# Engineering a Nanobody Against a Nannocystis CAP Domain Protein

The target is a CAP domain-containing protein from Nannocystis, and the sequence used here may represent one domain of it. The site spans helices, strands and loops, presenting acidic side chains, aromatic rings and exposed backbone. The binder is a nanobody (VHH) of 114 residues.

Target sequence: MTSRGRRITCLFAPVCTAMFLGTACSDDGGAATDDATAAVTASPTSDPTTDPTGDTTDDTTGGSAEDPAWMTPYCYTVADKKWLAAWIEHEQQVLERINAARADGADCGSMGSFGPAPALSMEVRLHCAARKHSQDMAERGFFDHVNPDGQDPFDRIEEAGYTGWAALGENIAAGSDDPGMTVQGWLGSDGHCANLMNPQYTHTGVGFYEGTGDLTYYWTQTFGALLP

Starting nanobody sequence: DVQLQESGGGLVQAGGSLRLSCAASGSIDSFYAMGWWRQAPGKEREFVARIDKGGKTLLADSVKGRFTISIDSAENTLALQMNRLKPEDTAVYYCFAAEWTMYWGQGTQVTVSS

Here is the predicted structure of the unmutated complex.
Amino acid sequence: MTSRGRRITCLFAPVCTAMFLGTACSDDGGAATDDATAAVTASPTSDPTTDPTGDTTDDTTGGSAEDPAWMTPYCYTVADKKWLAAWIEHEQQVLERINAARADGADCGSMGSFGPAPALSMEVRLHCAARKHSQDMAERGFFDHVNPDGQDPFDRIEEAGYTGWAALGENIAAGSDDPGMTVQGWLGSDGHCANLMNPQYTHTGVGFYEGTGDLTYYWTQTFGALLP
Amino acid sequence: DVQLQESGGGLVQAGGSLRLSCAASGSIDSFYAMGWWRQAPGKEREFVARIDKGGKTLLADSVKGRFTISIDSAENTLALQMNRLKPEDTAVYYCFAAEWTMYWGQGTQVTVSS
Repeated sequence: MTSRGRRITCLFAPVCTAMFLGTACSDDGGAATDDATAAVTASPTSDPTTDPTGDTTDDTTGGSAEDPAWMTPYCYTVADKKWLAAWIEHEQQVLERINAARADGADCGSMGSFGPAPALSMEVRLHCAARKHSQDMAERGFFDHVNPDGQDPFDRIEEAGYTGWAALGENIAAGSDDPGMTVQGWLGSDGHCANLMNPQYTHTGVGFYEGTGDLTYYWTQTFGALLP
Repeated sequence: DVQLQESGGGLVQAGGSLRLSCAASGSIDSFYAMGWWRQAPGKEREFVARIDKGGKTLLADSVKGRFTISIDSAENTLALQMNRLKPEDTAVYYCFAAEWTMYWGQGTQVTVSS
């Protein structure tokens, strides 16, 4: 053991840690959060690649590949046609889990208690921004809300065409491909929990990307509400 | 974490004015946006106004032309000037500051009597 902060997580442990030197073993603080804490669990329960290619039909279930918002230079590279079917399913599972948590309400600690909130709808432009950021974090090797070009989440969401908004937010995570662990990690962090539970949001987007490098799996969830 | 404190609420006659202020514990320049929501009795919280880092503003249609939002970076405060107040403006007004998540103040009561 050359490092205490690194472990490769086991398949059967409740939590795994990755070692920098490629040993596998378990358990640690779940997916990395916005604080760039690389507490990662690699779970072998990730689905084998499912094959239905990019065939989501409407924006309530993952956005439409035919929506004009996907056909912009910014978004077309992350449309459903360009995304692995297993990644789309991961994104849908996060949406389902978050909407279940919103239906129950949650205590977000220092950010307050939240009662039940309406379900969020997947929105194409938020979905695009989330996928773009997850891909960017993986490809350029960073974990931050602000990218190396100096763009914050609001800049990216507006570049995707989501303008005239009343509220925006973003959660990020890395290191686990498990939708359940990712959502639990966000719920267990007061600021991320408050994003999940905020009743002012009506729209969301989820971007899952599997890349290379130390963290491997990247998640971004965007939140928004438009003016009526 | 970030703490926001509203002030300037109170009772005012219809047609009158109030100025709300919001003080932040952290540098106001670090937020991506700040603004105001309000909640009337028995209603959902509704958007009032926001101001972005670059000074761009957005107001709800119900308050356009009557309300003005501004930031005073030197005082580290957000302000909402409310003119020509109507009874339907009666609500608890919440300041918010947005980074990757939204922070809320405790709220200040505004009551507009006829």

Nothing here has been assayed; every structure and every effect on binding is a model's prediction. Residues are numbered sequentially along each chain, without an antibody numbering scheme, and belong to the binder unless identified as the target's.

In the starting complex, Tyr32 and Ala33 of CDR1 lie against target Phe154 and Trp165, respectively. CDR2 meets the target loop containing Trp165, CDR3 reaches the target helix containing Asn195, and framework residues cover target Ala166, Gln200 and Leu227. Each design is built on and compared with the template, meaning the best design so far.

## The three binding loops

Design 1 tries Tyr32Asn, Leu58Ser and Trp100Tyr together, and predicted binding drops sharply. In the template, Tyr32 rests against target Asp152, Pro153 and Phe154, Leu58 against target Gly164 and Leu227, and Trp100 against target His145, Gly191 and His192. Each replacement is smaller and more polar, so lost packing is a plausible cause. However, the variant cannot be placed reliably on the target, and no one mutation can be blamed. The starting sequence remains the template.

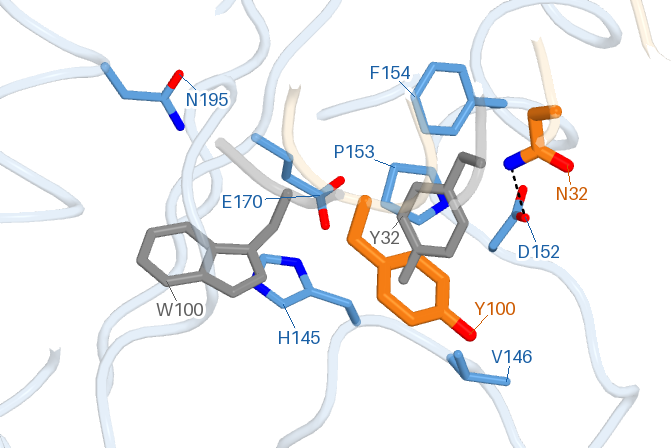
Trp100Tyr and Tyr32Asn, with old side chains in gray, new ones in orange, and target residues including His145, Phe154 and Asn195 in blue. Throughout, dashed lines are the polar contacts of just the one model drawn; a bond that most other predictions lack is treated as absent in the text.

After Ala33Pro, design 2 is expected to bind far more loosely. Ala33 ordinarily touches the ring of target Trp165, whereas the proline variant has no dependable binding orientation. Proline restricts the backbone and removes its amide hydrogen, which may distort CDR1. Alanine stays.

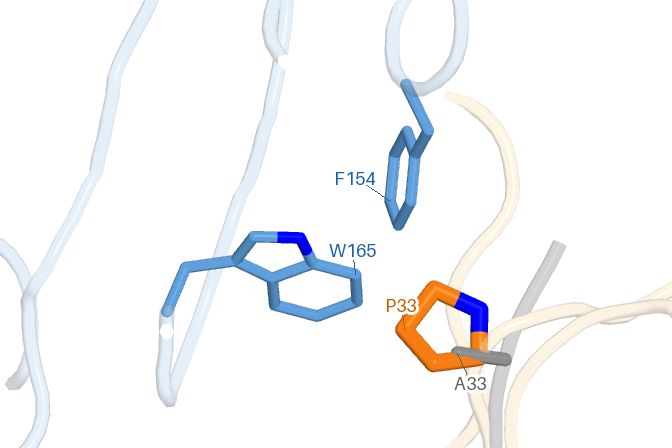
Ala33Pro, overlaid on the template's pose beside target Phe154 and Trp165.

Should Lys56Arg be adopted, as in design 3, the model predicts that the target will be held more tightly. Lysine at this CDR2 position only grazes target Glu158, but arginine forms a salt bridge with it. Both are positive, so the gain probably reflects arginine's longer reach and its flat guanidinium group, which pairs well with a carboxylate. Design 3 becomes the template.

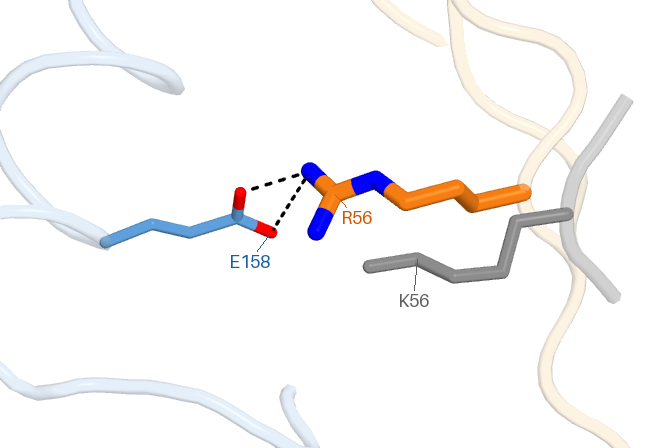
Lys56Arg beside target Glu158.

Thr101Gln, in design 4, is flagged for a large predicted loss of affinity. Thr101 of CDR3 sits against target Gly191 and hydrogen-bonds to that residue's backbone and to target Asn195. With glutamine, no convincing complex emerges. Glutamine can also form hydrogen bonds, but it may carry its polar group too far out for these partners. The mutation is dropped.

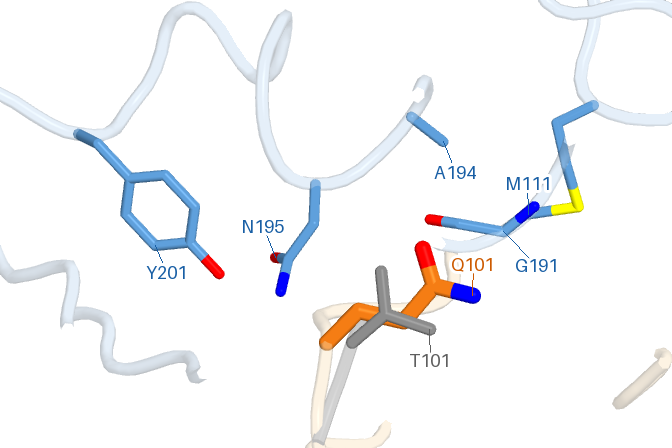
Thr101Gln with target Met111, Gly191, Ala194, Asn195 and Tyr201.

Leu58Phe, in design 5, is predicted to impair binding severely. Leucine fits against target Gly164 and Leu227, while phenylalanine finds no lasting partner. The nanobody also shifts, separating Ala33 from target Phe154 and costing Thr101 its packing against target Gly191. The rigid ring seems a poor match for this CDR2 position, and leucine is retained.

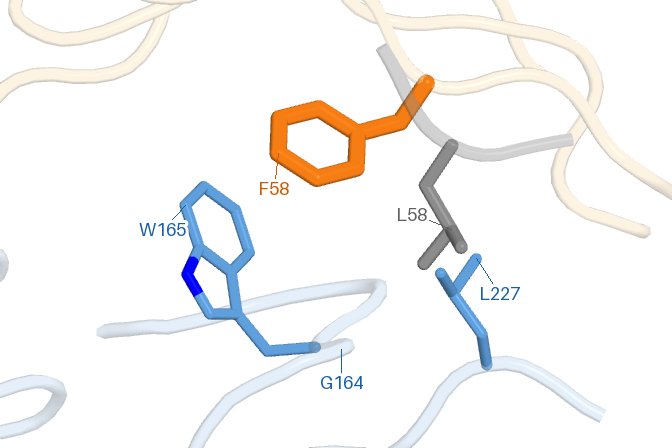
Leu58Phe with target Gly164, Trp165 and Leu227.

Design 6 tries Glu99Thr in CDR3, and modelled binding rises. Either residue merely brushes target Phe154, and Thr101 loses its packing against target Gly191, so the contacts do not explain the gain. One possibility is that removing a negative charge helps near an acidic surface. The template now carries Arg56 and Thr99.

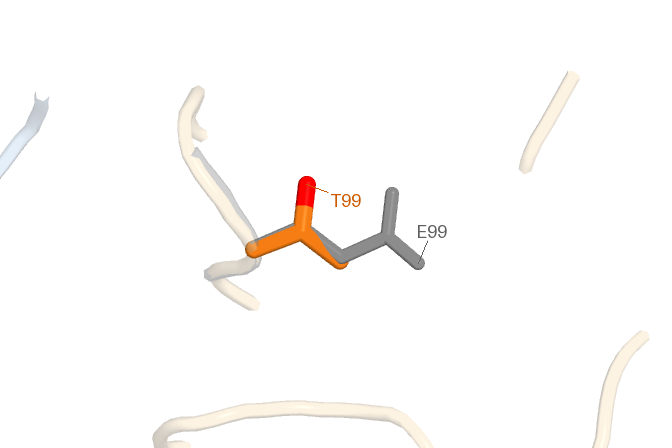
Glu99Thr, with no target residue near enough to be drawn.

## Around target Trp165, Phe154 and Asn195

After Arg50Met, design 7 is expected to bind much more loosely. Arg50 of CDR2 lies against target Trp165 and donates a hydrogen bond to its backbone. Methionine is also long and flexible, but its side chain has no donor, and the variant's position on the target becomes uncertain. This suggests that nonpolar bulk alone is insufficient here. Arginine stays.

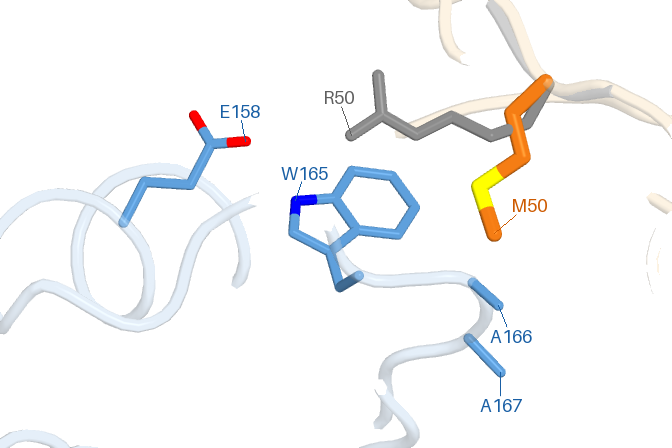
Arg50Met, overlaid on the template's pose near target Glu158, Trp165, Ala166 and Ala167.

If Tyr32Gly is adopted, as in design 8, the target is predicted to be held more weakly. The tyrosine ring covers target Asp152, Pro153 and Phe154, whereas glycine scarcely reaches the last of these. The effects spread to CDR3, where Ala98 leaves target Phe154 and Trp100 trades target Gly191 and His192 for target Val146. In CDR2, Asp52 gains contact with target Trp165 and Lys53 forms a salt bridge with target Asp155, apparently without making up the loss. The template is unchanged.

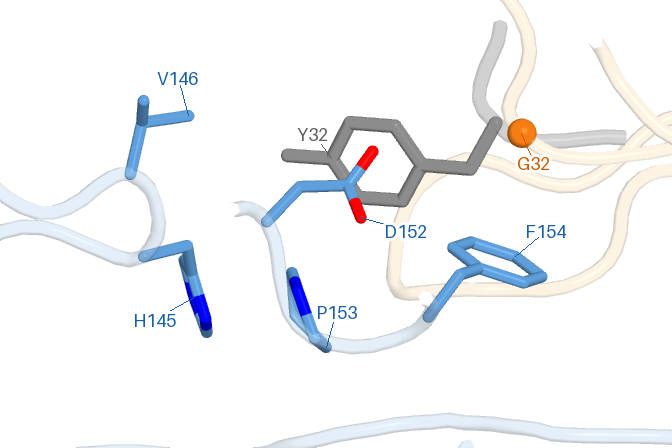
Tyr32Gly with target His145, Val146, Asp152, Pro153 and Phe154.

Thr101Leu, in design 9, brings a predicted loss of affinity. Leucine makes nonpolar contact with target Gly191 but gives up threonine's hydrogen bonds to target Gly191 and Asn195. Together with the glutamine result, this suggests that the position needs a side chain that is both short and polar. Threonine is kept.

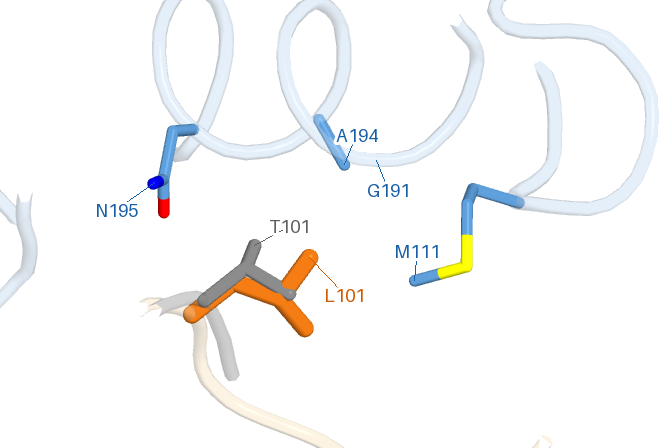
Thr101Leu with target Met111, Gly191, Ala194 and Asn195.

Arg50Glu, in design 10, greatly impairs binding according to the model, which finds no trustworthy arrangement for the complex. Glutamate cannot replace arginine as a donor to the backbone of target Trp165. It may also be repelled by target Glu158 and the binder's own Asp52. The mutation is discarded.

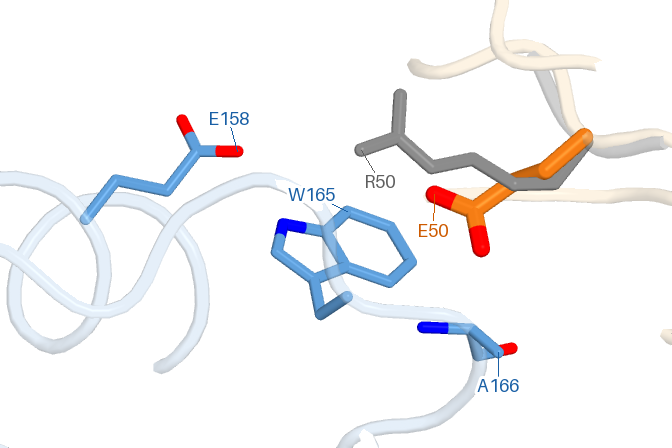
Arg50Glu, overlaid on the template's pose near target Glu158, Trp165 and Ala166.

Design 11 tries Tyr32Ile, and computed binding falls steeply. Isoleucine still touches target Asp152 and Phe154 but misses target Pro153, and Ala33 loses contact with target Phe154. A branched side chain appears to be a poor substitute for the flat ring. Glycine may cost less because it allows compensating contacts elsewhere, which isoleucine does not gain. Tyr32 remains.

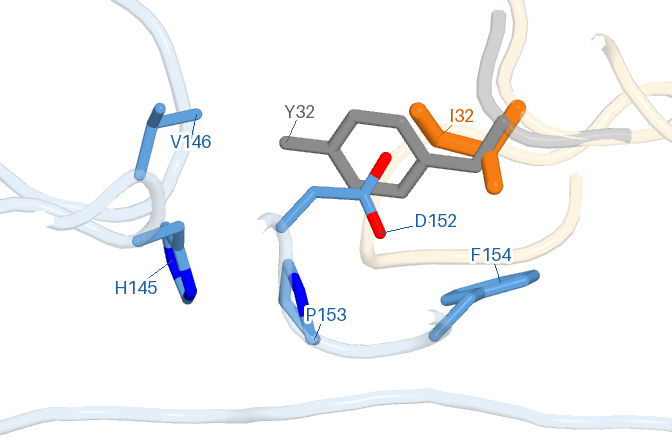
Tyr32Ile with target His145, Val146, Asp152, Pro153 and Phe154.

## The target's acidic patch and neighboring strand

After Gly54Leu, Thr57Ile and Ala98Ile, design 12 is expected to bind more tightly. In CDR2, Leu54 reaches target Phe154 where glycine had no consistent contact, while position 57 has no regular partner before or after. In CDR3, position 98 switches from target Phe154 to the target strand at Ala167 and Leu168.

Nearby, Asp52 and Lys53 close onto target Phe154, and Lys53 gains a salt bridge with target Asp155. Ala33 parts from target Phe154, and Thr101 loses its hydrogen bond to target Gly191. Better burial of nonpolar surface plausibly outweighs these losses, though no single mutation can be credited. All three enter the template.

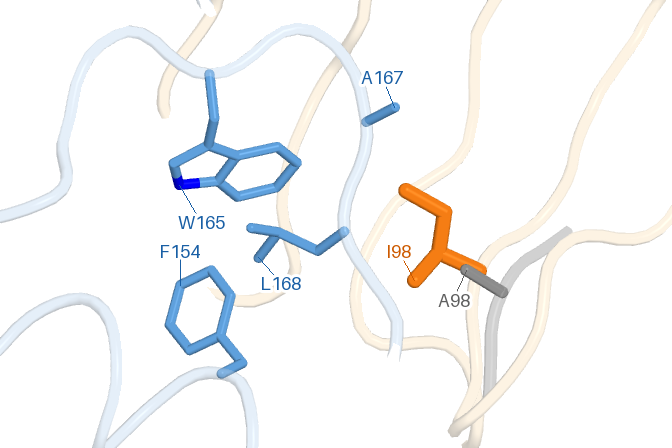
Ala98Ile with target Phe154, Trp165, Ala167 and Leu168.

Should Ala33Gly, Lys53Glu and Ile98Gln be adopted, as in design 13, the modelled hold on the target will be far weaker. Lys53 forms salt bridges with target Asp152 and Asp155, and glutamate instead confronts them with their own charge. Gly33 lacks the methyl group that met target Trp165, and Leu54 comes away from target Phe154. Gln98 touches target Phe154 and Leu168 and hydrogen-bonds to the latter's backbone, but loses target Ala167. Repulsion is a likely contributor, although it is not tested separately. None of the mutations is kept.

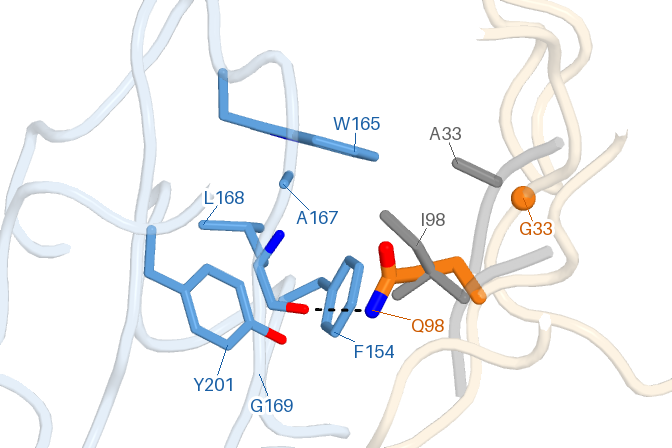
Ile98Gln and Ala33Gly with target residues including Phe154, Trp165, Ala167 and Leu168.

## The target backbone at Trp165

Arg50Thr, in design 14, is flagged for a large computed loss of affinity. Threonine has a hydroxyl but seems too short to reach target Trp165, and both the hydrogen bond and the packing disappear. Ile98 now touches that tryptophan, and Asp52 is no longer close to the like charge of target Glu158, yet neither change rescues the design. The template stands.

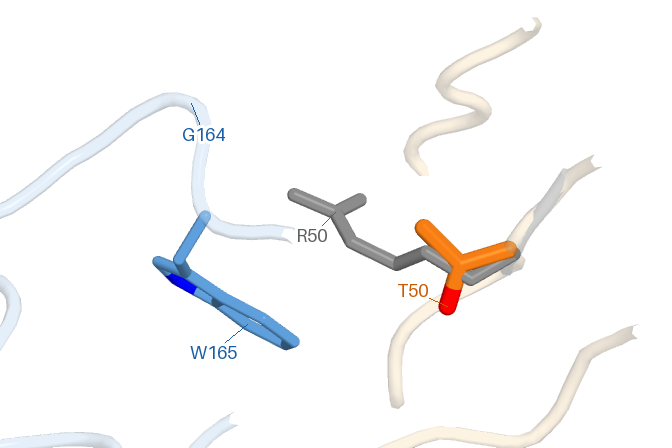
Arg50Thr with target Gly164 and Trp165.

Arg50Gly, in design 15, is predicted to weaken binding greatly. Removing the side chain ends its contact with target Trp165, and Asp52 again separates from target Glu158. The results for methionine, glutamate, threonine and glycine together suggest that this position needs both reach and a hydrogen-bond donor. Arg50 is retained.

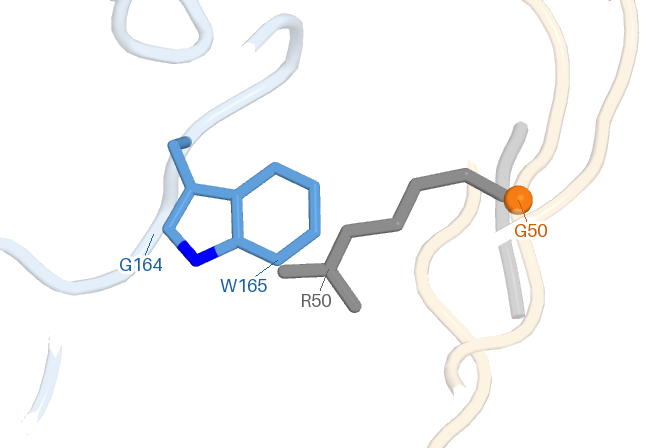
Arg50Gly with target Gly164 and Trp165.

## CDR3 and the target helix at Asn195

Design 16 tries Phe96Leu, Thr101Tyr and Tyr103Leu, and predicted binding drops. Tyr101 gives up the hydrogen bond to target Asn195 and leans on target Met111, which position 103 no longer reaches. Position 96 loses its faint contact with target Ala166, and Ile98 slips off target Ala167. The result fits a preference for threonine at 101, but the accompanying mutations may matter as much. The template is unchanged.

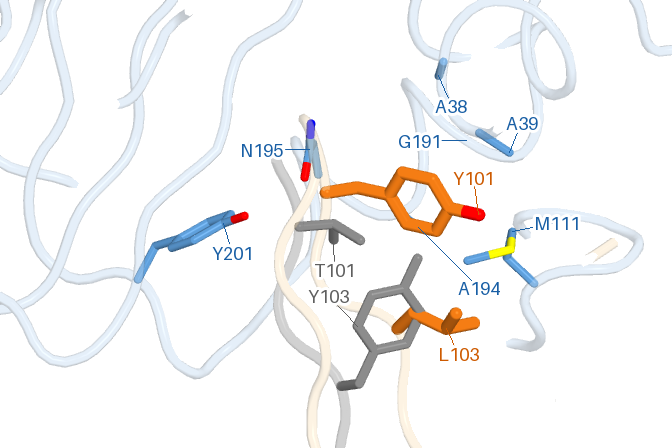
Thr101Tyr and Tyr103Leu with target residues including Met111, Gly191, Asn195 and Tyr201.

After Leu54Arg, Ile98Ala and Thr101Pro, design 17 is expected to bind far more loosely. The mutations replace the leucine on target Phe154, shorten the side chain on target Ala167 and Leu168, and remove the hydroxyl that bonds to target Asn195. Proline may also bend CDR3. The modelled complex is too uncertain to show new contacts, and the mutations are set aside.

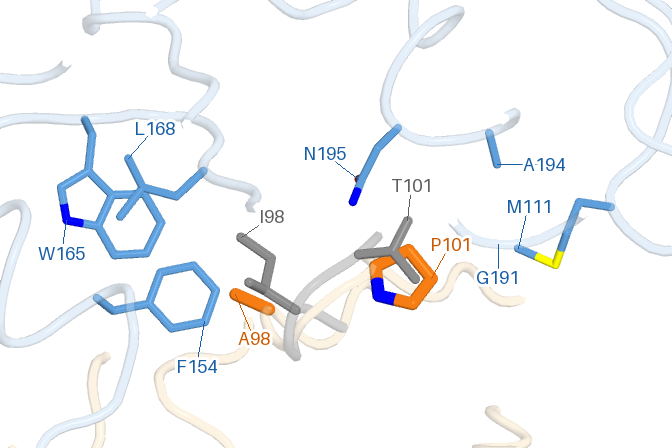
Thr101Pro and Ile98Ala with target residues including Phe154, Leu168, Gly191 and Asn195.

## The interface as a whole

The best design overall is design 12, which carries Gly54Leu, Lys56Arg, Thr57Ile, Ala98Ile and Glu99Thr. It is predicted to bind far better than the starting nanobody, and its interface is modelled with confidence.

Final nanobody sequence: DVQLQESGGGLVQAGGSLRLSCAASGSIDSFYAMGWWRQAPGKEREFVARIDKLGRILLADSVKGRFTISIDSAENTLALQMNRLKPEDTAVYYCFAITWTMYWGQGTQVTVSS

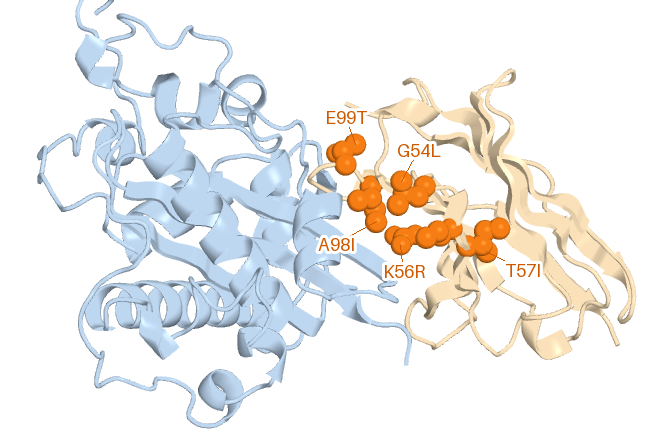
The whole final complex, with the target in pale blue, the binder in pale orange, and side chains that differ from the start as orange spheres.

The predictions favor keeping a long hydrogen-bond donor, Arg50, at target Trp165, an aromatic ring, Tyr32, over target Pro153 and Phe154, and a short polar side chain, Thr101, at target Asn195. They also favor the small Ala33 and the aliphatic Leu58. Trp100, whose backbone bonds to target Glu170 and Asn195, is changed only in combination. Met102 and the framework contacts Trp37, Arg45, Phe47 and Trp104 are never varied, so their preferences remain open.

Around this core, the predictions favor positive charge facing the acidic patch, with Arg56 at target Glu158 and Lys53 at target Asp152 and Asp155. They also favor nonpolar side chains at 54 and 98 to cover target Phe154, Ala167 and Leu168, although the evidence for positions 53, 54 and 98 comes from combined mutations. Threonine is preferred to glutamate at 99, and Ile57 has no evident role. The changes to avoid, by these predictions, are adding negative charge near the acidic patch, placing proline at 33 or phenylalanine at 58, and replacing Tyr32, Arg50 or Thr101.